Reading a nanobody's contacts on a DUF3883 domain-containing protein

Target, a DUF3883 domain-containing protein from Priestia megaterium (possibly one domain of it): MGFNGEILVLNCEKQDLINHGRPDLAEQVVHTSVIEGDGAGFNTLSFTPHGEPKFIEVKTTTGGKGTPFTMTLNEVAFSEIHANHYYLYRLYNYNRIMNSGELYILEGDISRERELLATQFRVY
Starting binder, a 116-residue nanobody and the first parent sequence: QVQLVESGGGLVQPRGSLRLSCAASGFTISNAVMSWYRQAPGKEREMVSTIILAKDDTNYSDSVKGRFTISRDNAKNTVYLHMNSLKPEDTAVYYCNAVLGNEEPWGQGTQVTVSS

Folding the sequences together gives this model.
């Protein structure tokens, strides 16, 4: 579900860039599996029509718009540090058969825009 | 401690060339996404060129495509902007930026002035 939602967003980003006359940028849109580094803090690299990098985290749910989602501490830190380039795409009402859903976008530092509740801890 | 330092700016005649350098310290550029931006007086900052170093993918704004080339030298931990066929509208302060994990250093900027 999460991976299929990420691919849906990746393809929508590519098509949006094509529609803006930038198929060169659309060809460079990538899922983070091709960018080195565990804990990258995002899962899709895209671009504005002017070529500025967009660092996108996709969070998918079959639930409604108000369904809570989790972020790792690294994902939250990434959004804070890269607020000028960071986008959280919330794909909700996701239909697995149709591979479709509805989208809202949070831009910038997620800790400024939403209340965070710690839910898991690693003990050493 | 991560730092970017630009150099190579200056005054140049129209149709001239310059090479800007962005030297990185405190990190290795190989996994960064690095960009050149520019800002002319009274204008918004704009992206000029981006390199995704892990993939060696490059892109350019439409205003510089075909005239500017971004490149890298891993041994010197440096990214370059090769600017050819310079025009007065290329006059700006040029900034280097890197996104690397939870770091986003910016350089101090280097002035490029194209005039006759």
């Amino acid at each position: 579900m999460g991976f299929n939602g990420e691919i849906l967003v990746l393809n929508c980003e590519k098509q949006d860039l094509i529609n803006h006359g930038r198929p060169d940028l659309a060809e460079q849109v990538v899922h983070t599996s091709v960018i080195e580094g565990d804990g990258a803090g995002f899962n899709t690299l895209s671009f504005t029509p002017h070529g500025e990098p967009k660092f996108i985290e996709v969070k998918t749910t079959t639930g409604g718009k108000g369904t809570p989602f989790t972020m790792t501490l690294n994902e939250v830190a990434f959004s804070e540090i890269h607020a000028n380039h960071y986008y959280l795409y919330r794909l909700y009402n996701y239909n697995r058969i149709m591979n479709s859903g509805e989208l809202y976008i949070l831009e910038g530092d997620i800790s400024r825009e939403r209340e965070l509740l710690a839910t898991q801890f690693r003990v050493y | 401690q991560v730092q970017l330092v630009e150099s190579g700016g200056g005054l140049v005649q129209p149709r001239g060339s310059l090479r800007l350098s962005c030297a990185a310290s405190g990190f290795t550029i190989s996994n960064a996404v690095m960009s050149w931006y520019r800002q002319a007086p009274g204008k918004e900052r704009e992206m000029v060129s981006t390199i995704i170093l892990a993939k060696d993918d490059t892109n350019y704004s439409d205003s510089v495509k075909g005239r500017f080339t971004i490149s890298r030298d891993n041994a010197k931990n440096t990214v370059y902007l090769h600017m050819n066929s310079l025009k007065p509208e290329d006059t700006a302060v040029y900034y280097c930026n890197a996104v690397l994990g939870n770091e986003e250093p910016w350089g101090q900027g280097t002035q490029v002035t194209v005039s006759s």

The target's site mixes several surfaces. Strands supply the hydrophobic L45, F47, P53 and F55, with the acidic E52 beside them. Helices supply D24, L25, Q28, F78 and I81. Loops add V30, V34, I35, E36, H82 and H85. The nanobody reaches this site with its three variable loops, CDR1 to CDR3, and part of its framework. Numbering is sequential along each chain.

Everything below is computed: a structure prediction model, not a laboratory test, supplies the structures and decides whether a variant counts as higher or lower. Each variant is compared with the parent sequence, which changes only when a variant is carried forward.

Q: The first variant has the edits D57S and V99I. In CDR2, D57 packs against the target's Q28. In CDR3, V99 packs against the target's F55 and H82. What happens to predicted affinity?
A: It is lower, and the parent sequence stays. The model finds no reliable placement for the variant, so there are no new contacts to read. Serine is smaller than aspartate and uncharged, which may weaken the meeting with Q28, but the two edits can't be separated here.

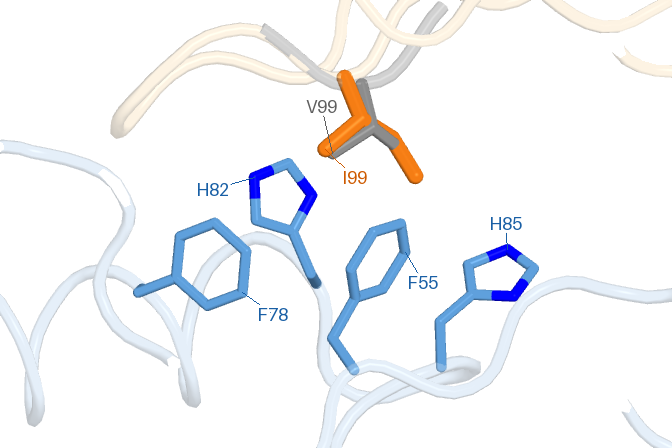
Close-up of V99I with the target's F55, F78, H82 and H85; the old side chain is gray, the new one orange and the target's residues blue. In every panel, a dashed line is a polar contact in that particular model; only those that persist from model to model count as bonds in the text.

Q: Next come N59M and N97Q. N59, in CDR2, packs on the target's L25 and hydrogen-bonds to its Q28. N97, in CDR3, only grazes the target's H85. Can methionine and glutamine stand in?
A: Predicted affinity is much lower, and the variant is set aside. Its pose is too uncertain to interpret. Methionine's side chain can't replace asparagine's hydrogen bond, a likely part of the loss.

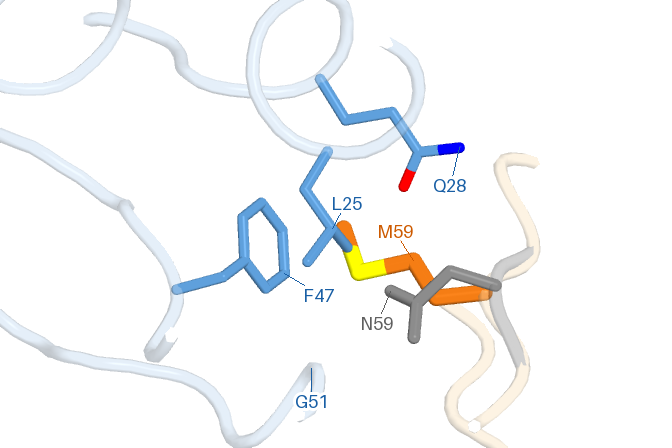
Close-up of N59M, laid onto the earlier design's pose, with the target's L25, Q28, F47 and G51.

Q: Now I52P and G101S. I52, in CDR2, packs on the target's L45 and F47. G101, in CDR3, makes a hydrogen bond from its backbone to the target's H82. How does the pair fare?
A: Much lower predicted affinity, so the parent sequence is unchanged. No dependable pose emerges. Proline is smaller and more rigid than isoleucine, and may fill the space beside L45 and F47 poorly; the share due to G101S is unknown.

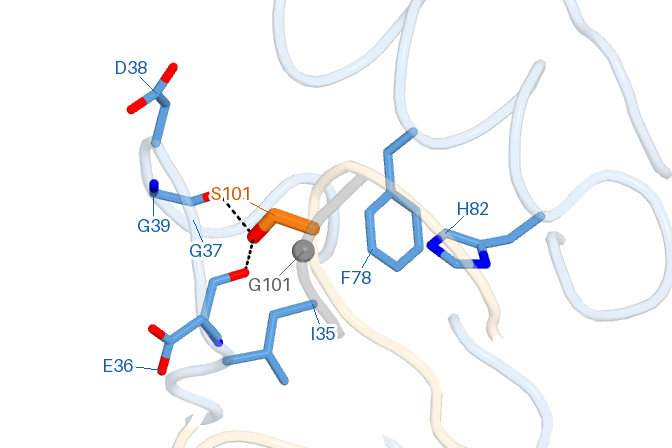
Close-up of G101S with the target's I35, E36, G37, D38, G39, F78 and H82.

Q: The next variant combines N31S and N59D. N31, in CDR1, lightly touches the target's E36. N59 still packs on L25 and hydrogen-bonds to Q28. Does a negative charge at 59 suit this spot?
A: Apparently not in this pairing: predicted affinity is much lower, and neither edit is kept. The interface isn't resolved with confidence. Aspartate may be repelled by the target's nearby D24.

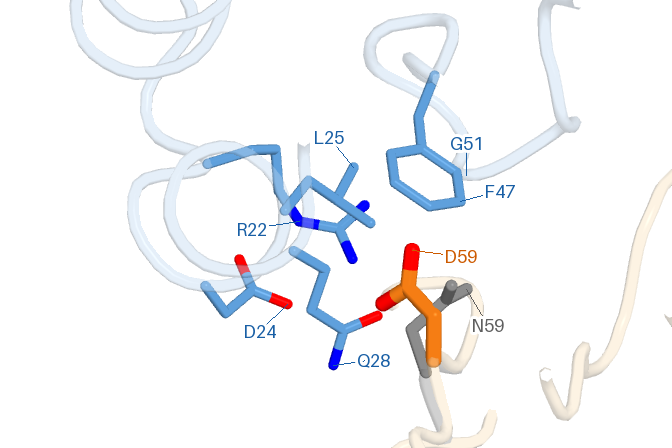
Close-up of N59D, laid onto the earlier design's pose, with the target's R22, D24, L25, Q28, F47 and G51.

Q: V99F comes alone. V99 packs on the target's F55 and H82, both aromatic. Would an aromatic residue here do more?
A: In this parent sequence, predicted affinity is lower, and valine stays. The model offers no firm pose, so the contacts can't say why. Phenylalanine's greater bulk may be hard for the loop to accommodate as it stands.

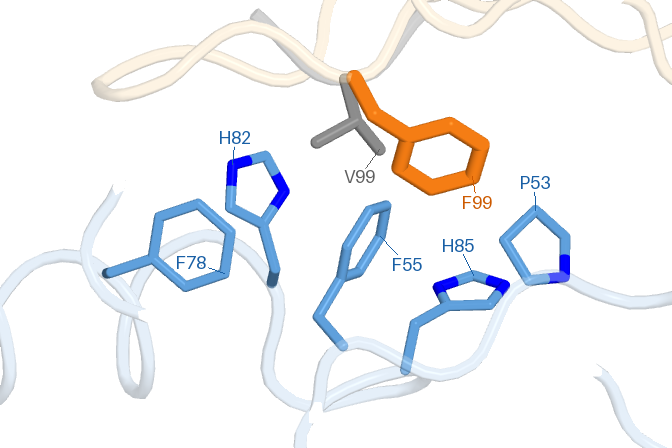
Close-up of V99F with the target's P53, F55, F78, H82 and H85.

Q: E103G is also a single edit. E103, in CDR3, just brushes the target's I81 and H82. What follows from removing its side chain?
A: Predicted affinity is higher, and G103 joins the parent sequence. G103 touches the same two residues just as lightly. Around it, the backbone of L100 gains a hydrogen bond to H82, while G101 loses its own, and N102 loses a hydrogen bond to the target's N74 and its packing on A77. That tally doesn't explain the gain; glycine's flexibility may let the loop settle differently.

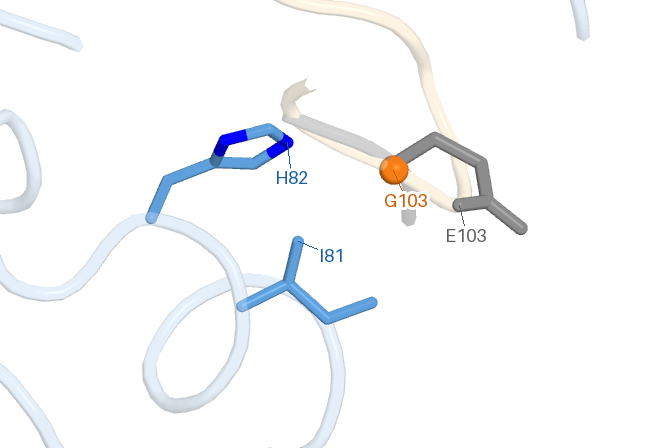
Close-up of E103G with the target's I81 and H82.

Q: On this new parent sequence, D57S and V99F are combined. D57 packs on the target's Q28, and V99 on F55 and H82. Is the pair better tolerated now?
A: No: predicted affinity is much lower, and both edits are dropped. With no trustworthy pose, the cause stays open, though losing aspartate's charge and size beside Q28 may contribute.

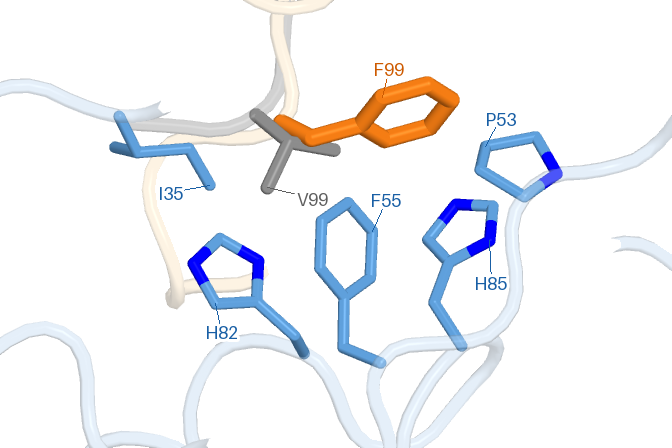
Close-up of V99F, laid onto the earlier design's pose, with the target's I35, P53, F55, H82 and H85.

Q: K55P and N102D follow. K55, in CDR2, packs on the target's V30 and V34, and N102, in CDR3, makes slight contact with I81. What do proline and aspartate do?
A: The variant has much lower predicted affinity and goes no further. Its placement is unclear. Proline lacks lysine's long side chain, so less cover over V30 and V34 is a plausible factor.

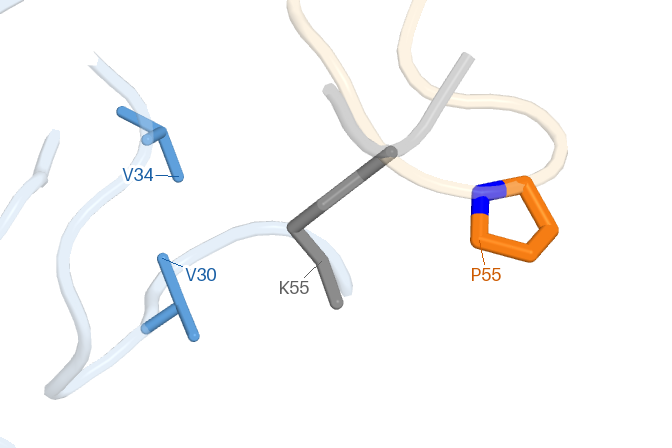
Close-up of K55P, laid onto the earlier design's pose, with the target's V30 and V34.

Q: N59D returns, this time with E104P. N59 packs on the target's L25 and hydrogen-bonds to Q28. E104, in CDR3, packs on H82 and hydrogen-bonds to H82 and H85. Does the new partner change the picture?
A: Predicted affinity is again much lower, and the parent sequence holds. No clear pose is available. Proline can't offer glutamate's charged, hydrogen-bonding side chain to the histidines, and D59 may again be repelled by D24.

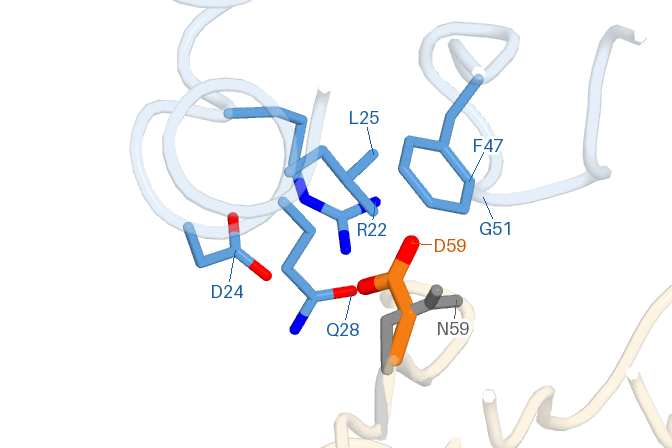
Close-up of N59D, laid onto the earlier design's pose, with the target's R22, D24, L25, Q28, F47 and G51.

Q: D57S now stands alone. D57 packs on the target's Q28. How much does this one residue matter?
A: A great deal, by this prediction: affinity is much lower, and D57 remains. The variant's contacts are not reliably modelled, but here the loss belongs to serine alone. Its smaller, uncharged side chain probably serves Q28 less well.

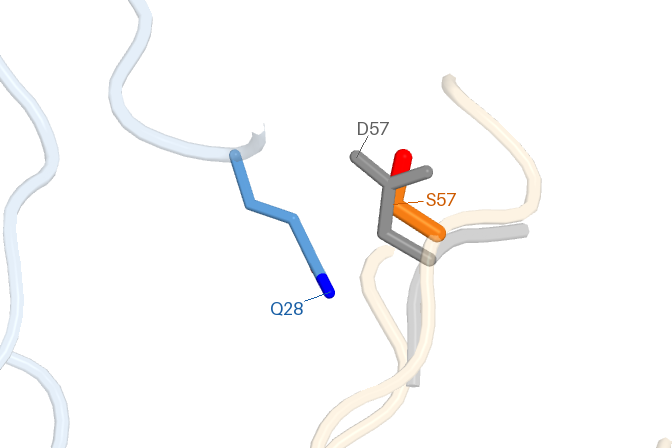
Close-up of D57S with the target's Q28.

Q: K55M and T58S both fall in CDR2. K55 packs on the target's V30 and V34, while T58 makes a hydrogen bond from its backbone to Q28. Are these gentle swaps harmless?
A: Predicted affinity is lower, so neither is adopted. M55 keeps its packing on V34 but loses V30, and S58 keeps its backbone bond. The lost V30 contact may account for part of the drop.

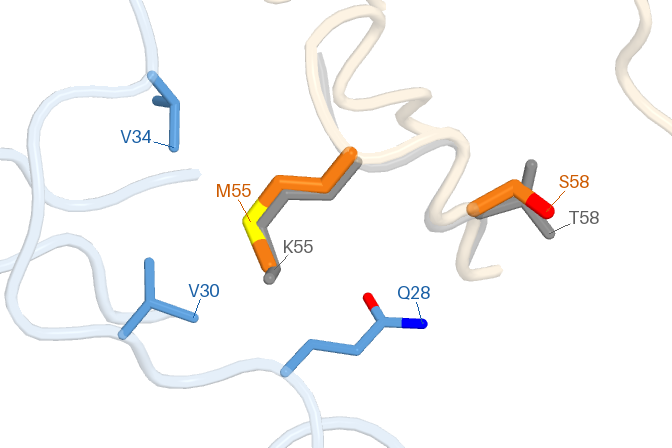
Close-up of K55M and T58S with the target's Q28, V30 and V34.

Q: A54K is paired with V99F. A54, in CDR2, packs on the target's V34; V99 packs on F55 and H82. What do a positive charge and an aromatic ring bring together?
A: Higher predicted affinity, and both edits enter the parent sequence. K54 packs on V34 and E36 and forms a salt bridge with E36. F99 packs on P53, F55, H82 and H85. In exchange, V33 no longer packs on F55, and E104 loses its hydrogen bond to H85. Opposite charges and wider aromatic contact probably help, in unknown proportion.

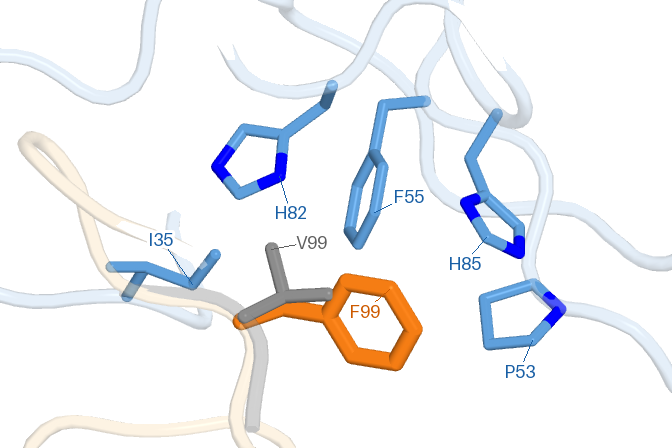
Close-up of V99F with the target's I35, P53, F55, H82 and H85.

Q: V33I and G101R come next. V33, in CDR1, packs on the target's V34 and I35. G101 lightly touches I35, F78 and I81. What do the larger side chains do?
A: Predicted affinity is higher, and both are carried forward. I33 packs on V34, I35, L45 and F55, and R101 packs on A40. K54 loses its packing and salt bridge with E36. Isoleucine's extra hydrophobic surface may outweigh that, but arginine's share can't be isolated.

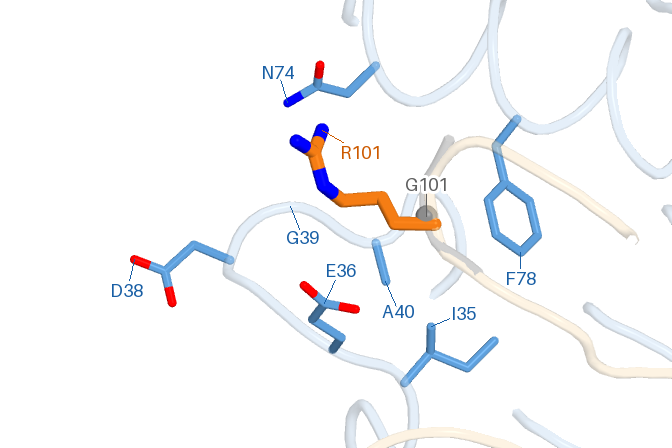
Close-up of G101R with the target's I35, E36, D38, G39, A40, N74 and F78.

Q: N31H is tried alone. In the present parent sequence, N31 packs on the target's E36 and shares a backbone-to-backbone hydrogen bond with it. Does histidine add anything?
A: Predicted affinity is essentially unchanged, and N31 is retained. H31 preserves both contacts and adds another hydrogen bond to E36. Why the addition brings no gain isn't evident from the contacts.

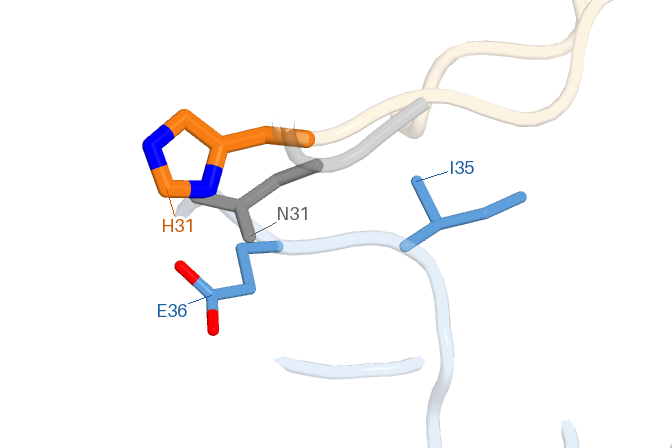
Close-up of N31H with the target's I35 and E36.

Q: I52T changes one CDR2 residue. I52 packs on the target's V34, L45 and F47. Can a smaller, more polar residue do its job?
A: Not as well: predicted affinity is lower, and isoleucine stays. T52 packs only on F47. N31 also loses its packing and backbone bond with E36, and I33 its packing on I35. Threonine's smaller hydrophobic surface is the likely reason.

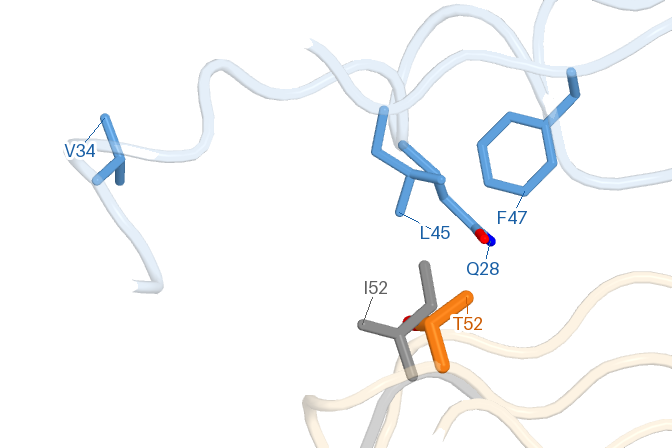
Close-up of I52T with the target's Q28, V34, L45 and F47.

Q: R101Y and E104G alter CDR3 at two points. R101 packs on the target's A40; E104 packs on H82 and hydrogen-bonds to it. What becomes of the interface?
A: Predicted affinity is much lower, and the variant is rejected. The model can't place it confidently. Glycine has no side chain to replace glutamate's bond to H82, which may matter; tyrosine's effect is unresolved.

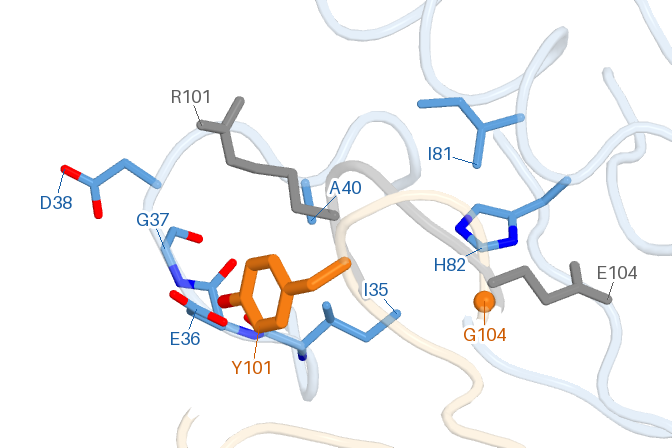
Close-up of R101Y and E104G, laid onto the earlier design's pose, with the target's I35, E36, G37, D38, A40, I81 and H82.

Q: F99V and R101G trim the same loop. F99 packs on the target's P53, F55, H82 and H85, and R101 on A40. Are the large side chains needed?
A: As a pair, they seem to be: predicted affinity is much lower, and both stay. V99 packs only on F55, and G101 makes just light contacts. Elsewhere, I33 loses L45, Y37 its hydrogen bond to E52, and N59 its hydrogen bond to Q28. Reduced side-chain surface is a likely cause.

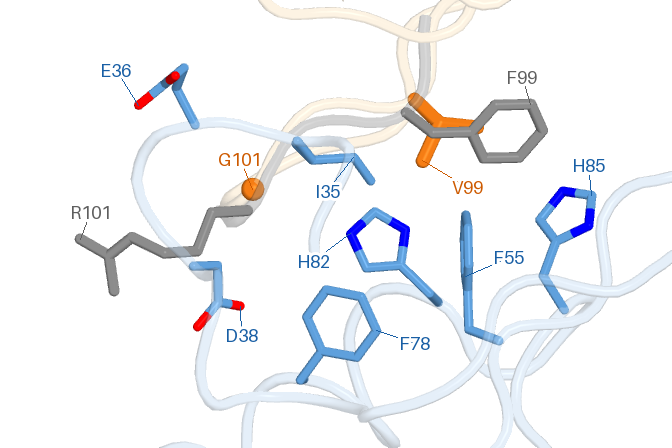
Close-up of R101G and F99V with the target's I35, E36, D38, F55, F78, H82 and H85.

Q: T50H and N59Q are both in CDR2. T50 barely meets the target's G51, while N59 packs on L25 and hydrogen-bonds to Q28. Does extra length help?
A: Predicted affinity is much lower, and the parent sequence stands. H50 packs on F47. Q59 packs on D24, L25 and Q28, and its side chain hydrogen-bonds to D24's backbone. Yet I52 loses L45 and F47, so the larger residues may disturb that hydrophobic contact.

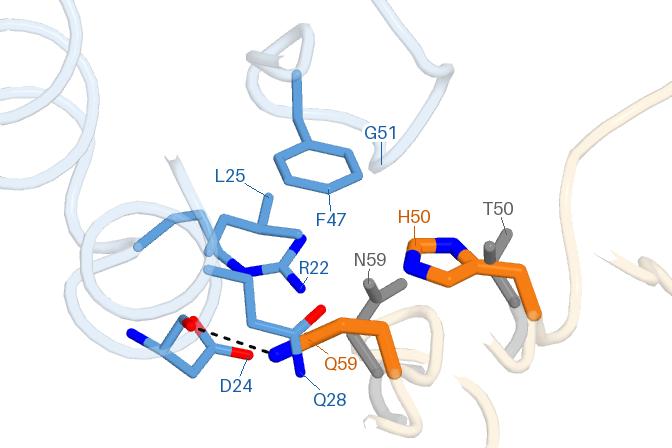
Close-up of N59Q and T50H with the target's R22, D24, L25, Q28, F47 and G51.

The overall best design is therefore the last parent sequence, with V33I, A54K, V99F, G101R and E103G. Its predicted affinity is far higher than the starting binder's, though whether it truly binds is unknown.
Final binder: QVQLVESGGGLVQPRGSLRLSCAASGFTISNAIMSWYRQAPGKEREMVSTIILKKDDTNYSDSVKGRFTISRDNAKNTVYLHMNSLKPEDTAVYYCNAFLRNGEPWGQGTQVTVSS

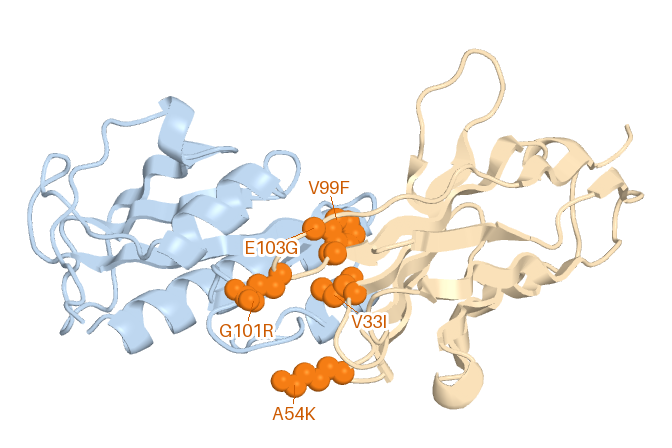
The whole final complex, target pale blue and binder pale orange, with the side chains that differ from the start as orange spheres.

What does this target want from a binder? The predictions favor a hydrophobic core: I52 against V34, L45 and F47, with I33 beside it. Threonine at 52 is costly alone. Around this core, D57 should stay, since serine lowers predicted affinity even by itself. N59 looks best kept as asparagine: methionine, aspartate and glutamine all accompany large losses, though always with a second edit. K55 is also worth keeping, with the same caution.

In CDR3, position 99 depends on its surroundings. Phenylalanine does poorly alone in the starting binder, but is carried forward with K54 on the G103 background, where it meets P53, F55 and the histidines. G103 helps on its own. E104 suits H82, and losing its acidic side chain coincides with large drops. R101 is favored alongside I33, but its own worth is unproven. At 31, asparagine and histidine are equivalent.

The predictions advise against shrinking the hydrophobic contacts, placing a negative charge at 59, or putting proline at 52, 55 or 104, although each proline was tried only with a partner edit.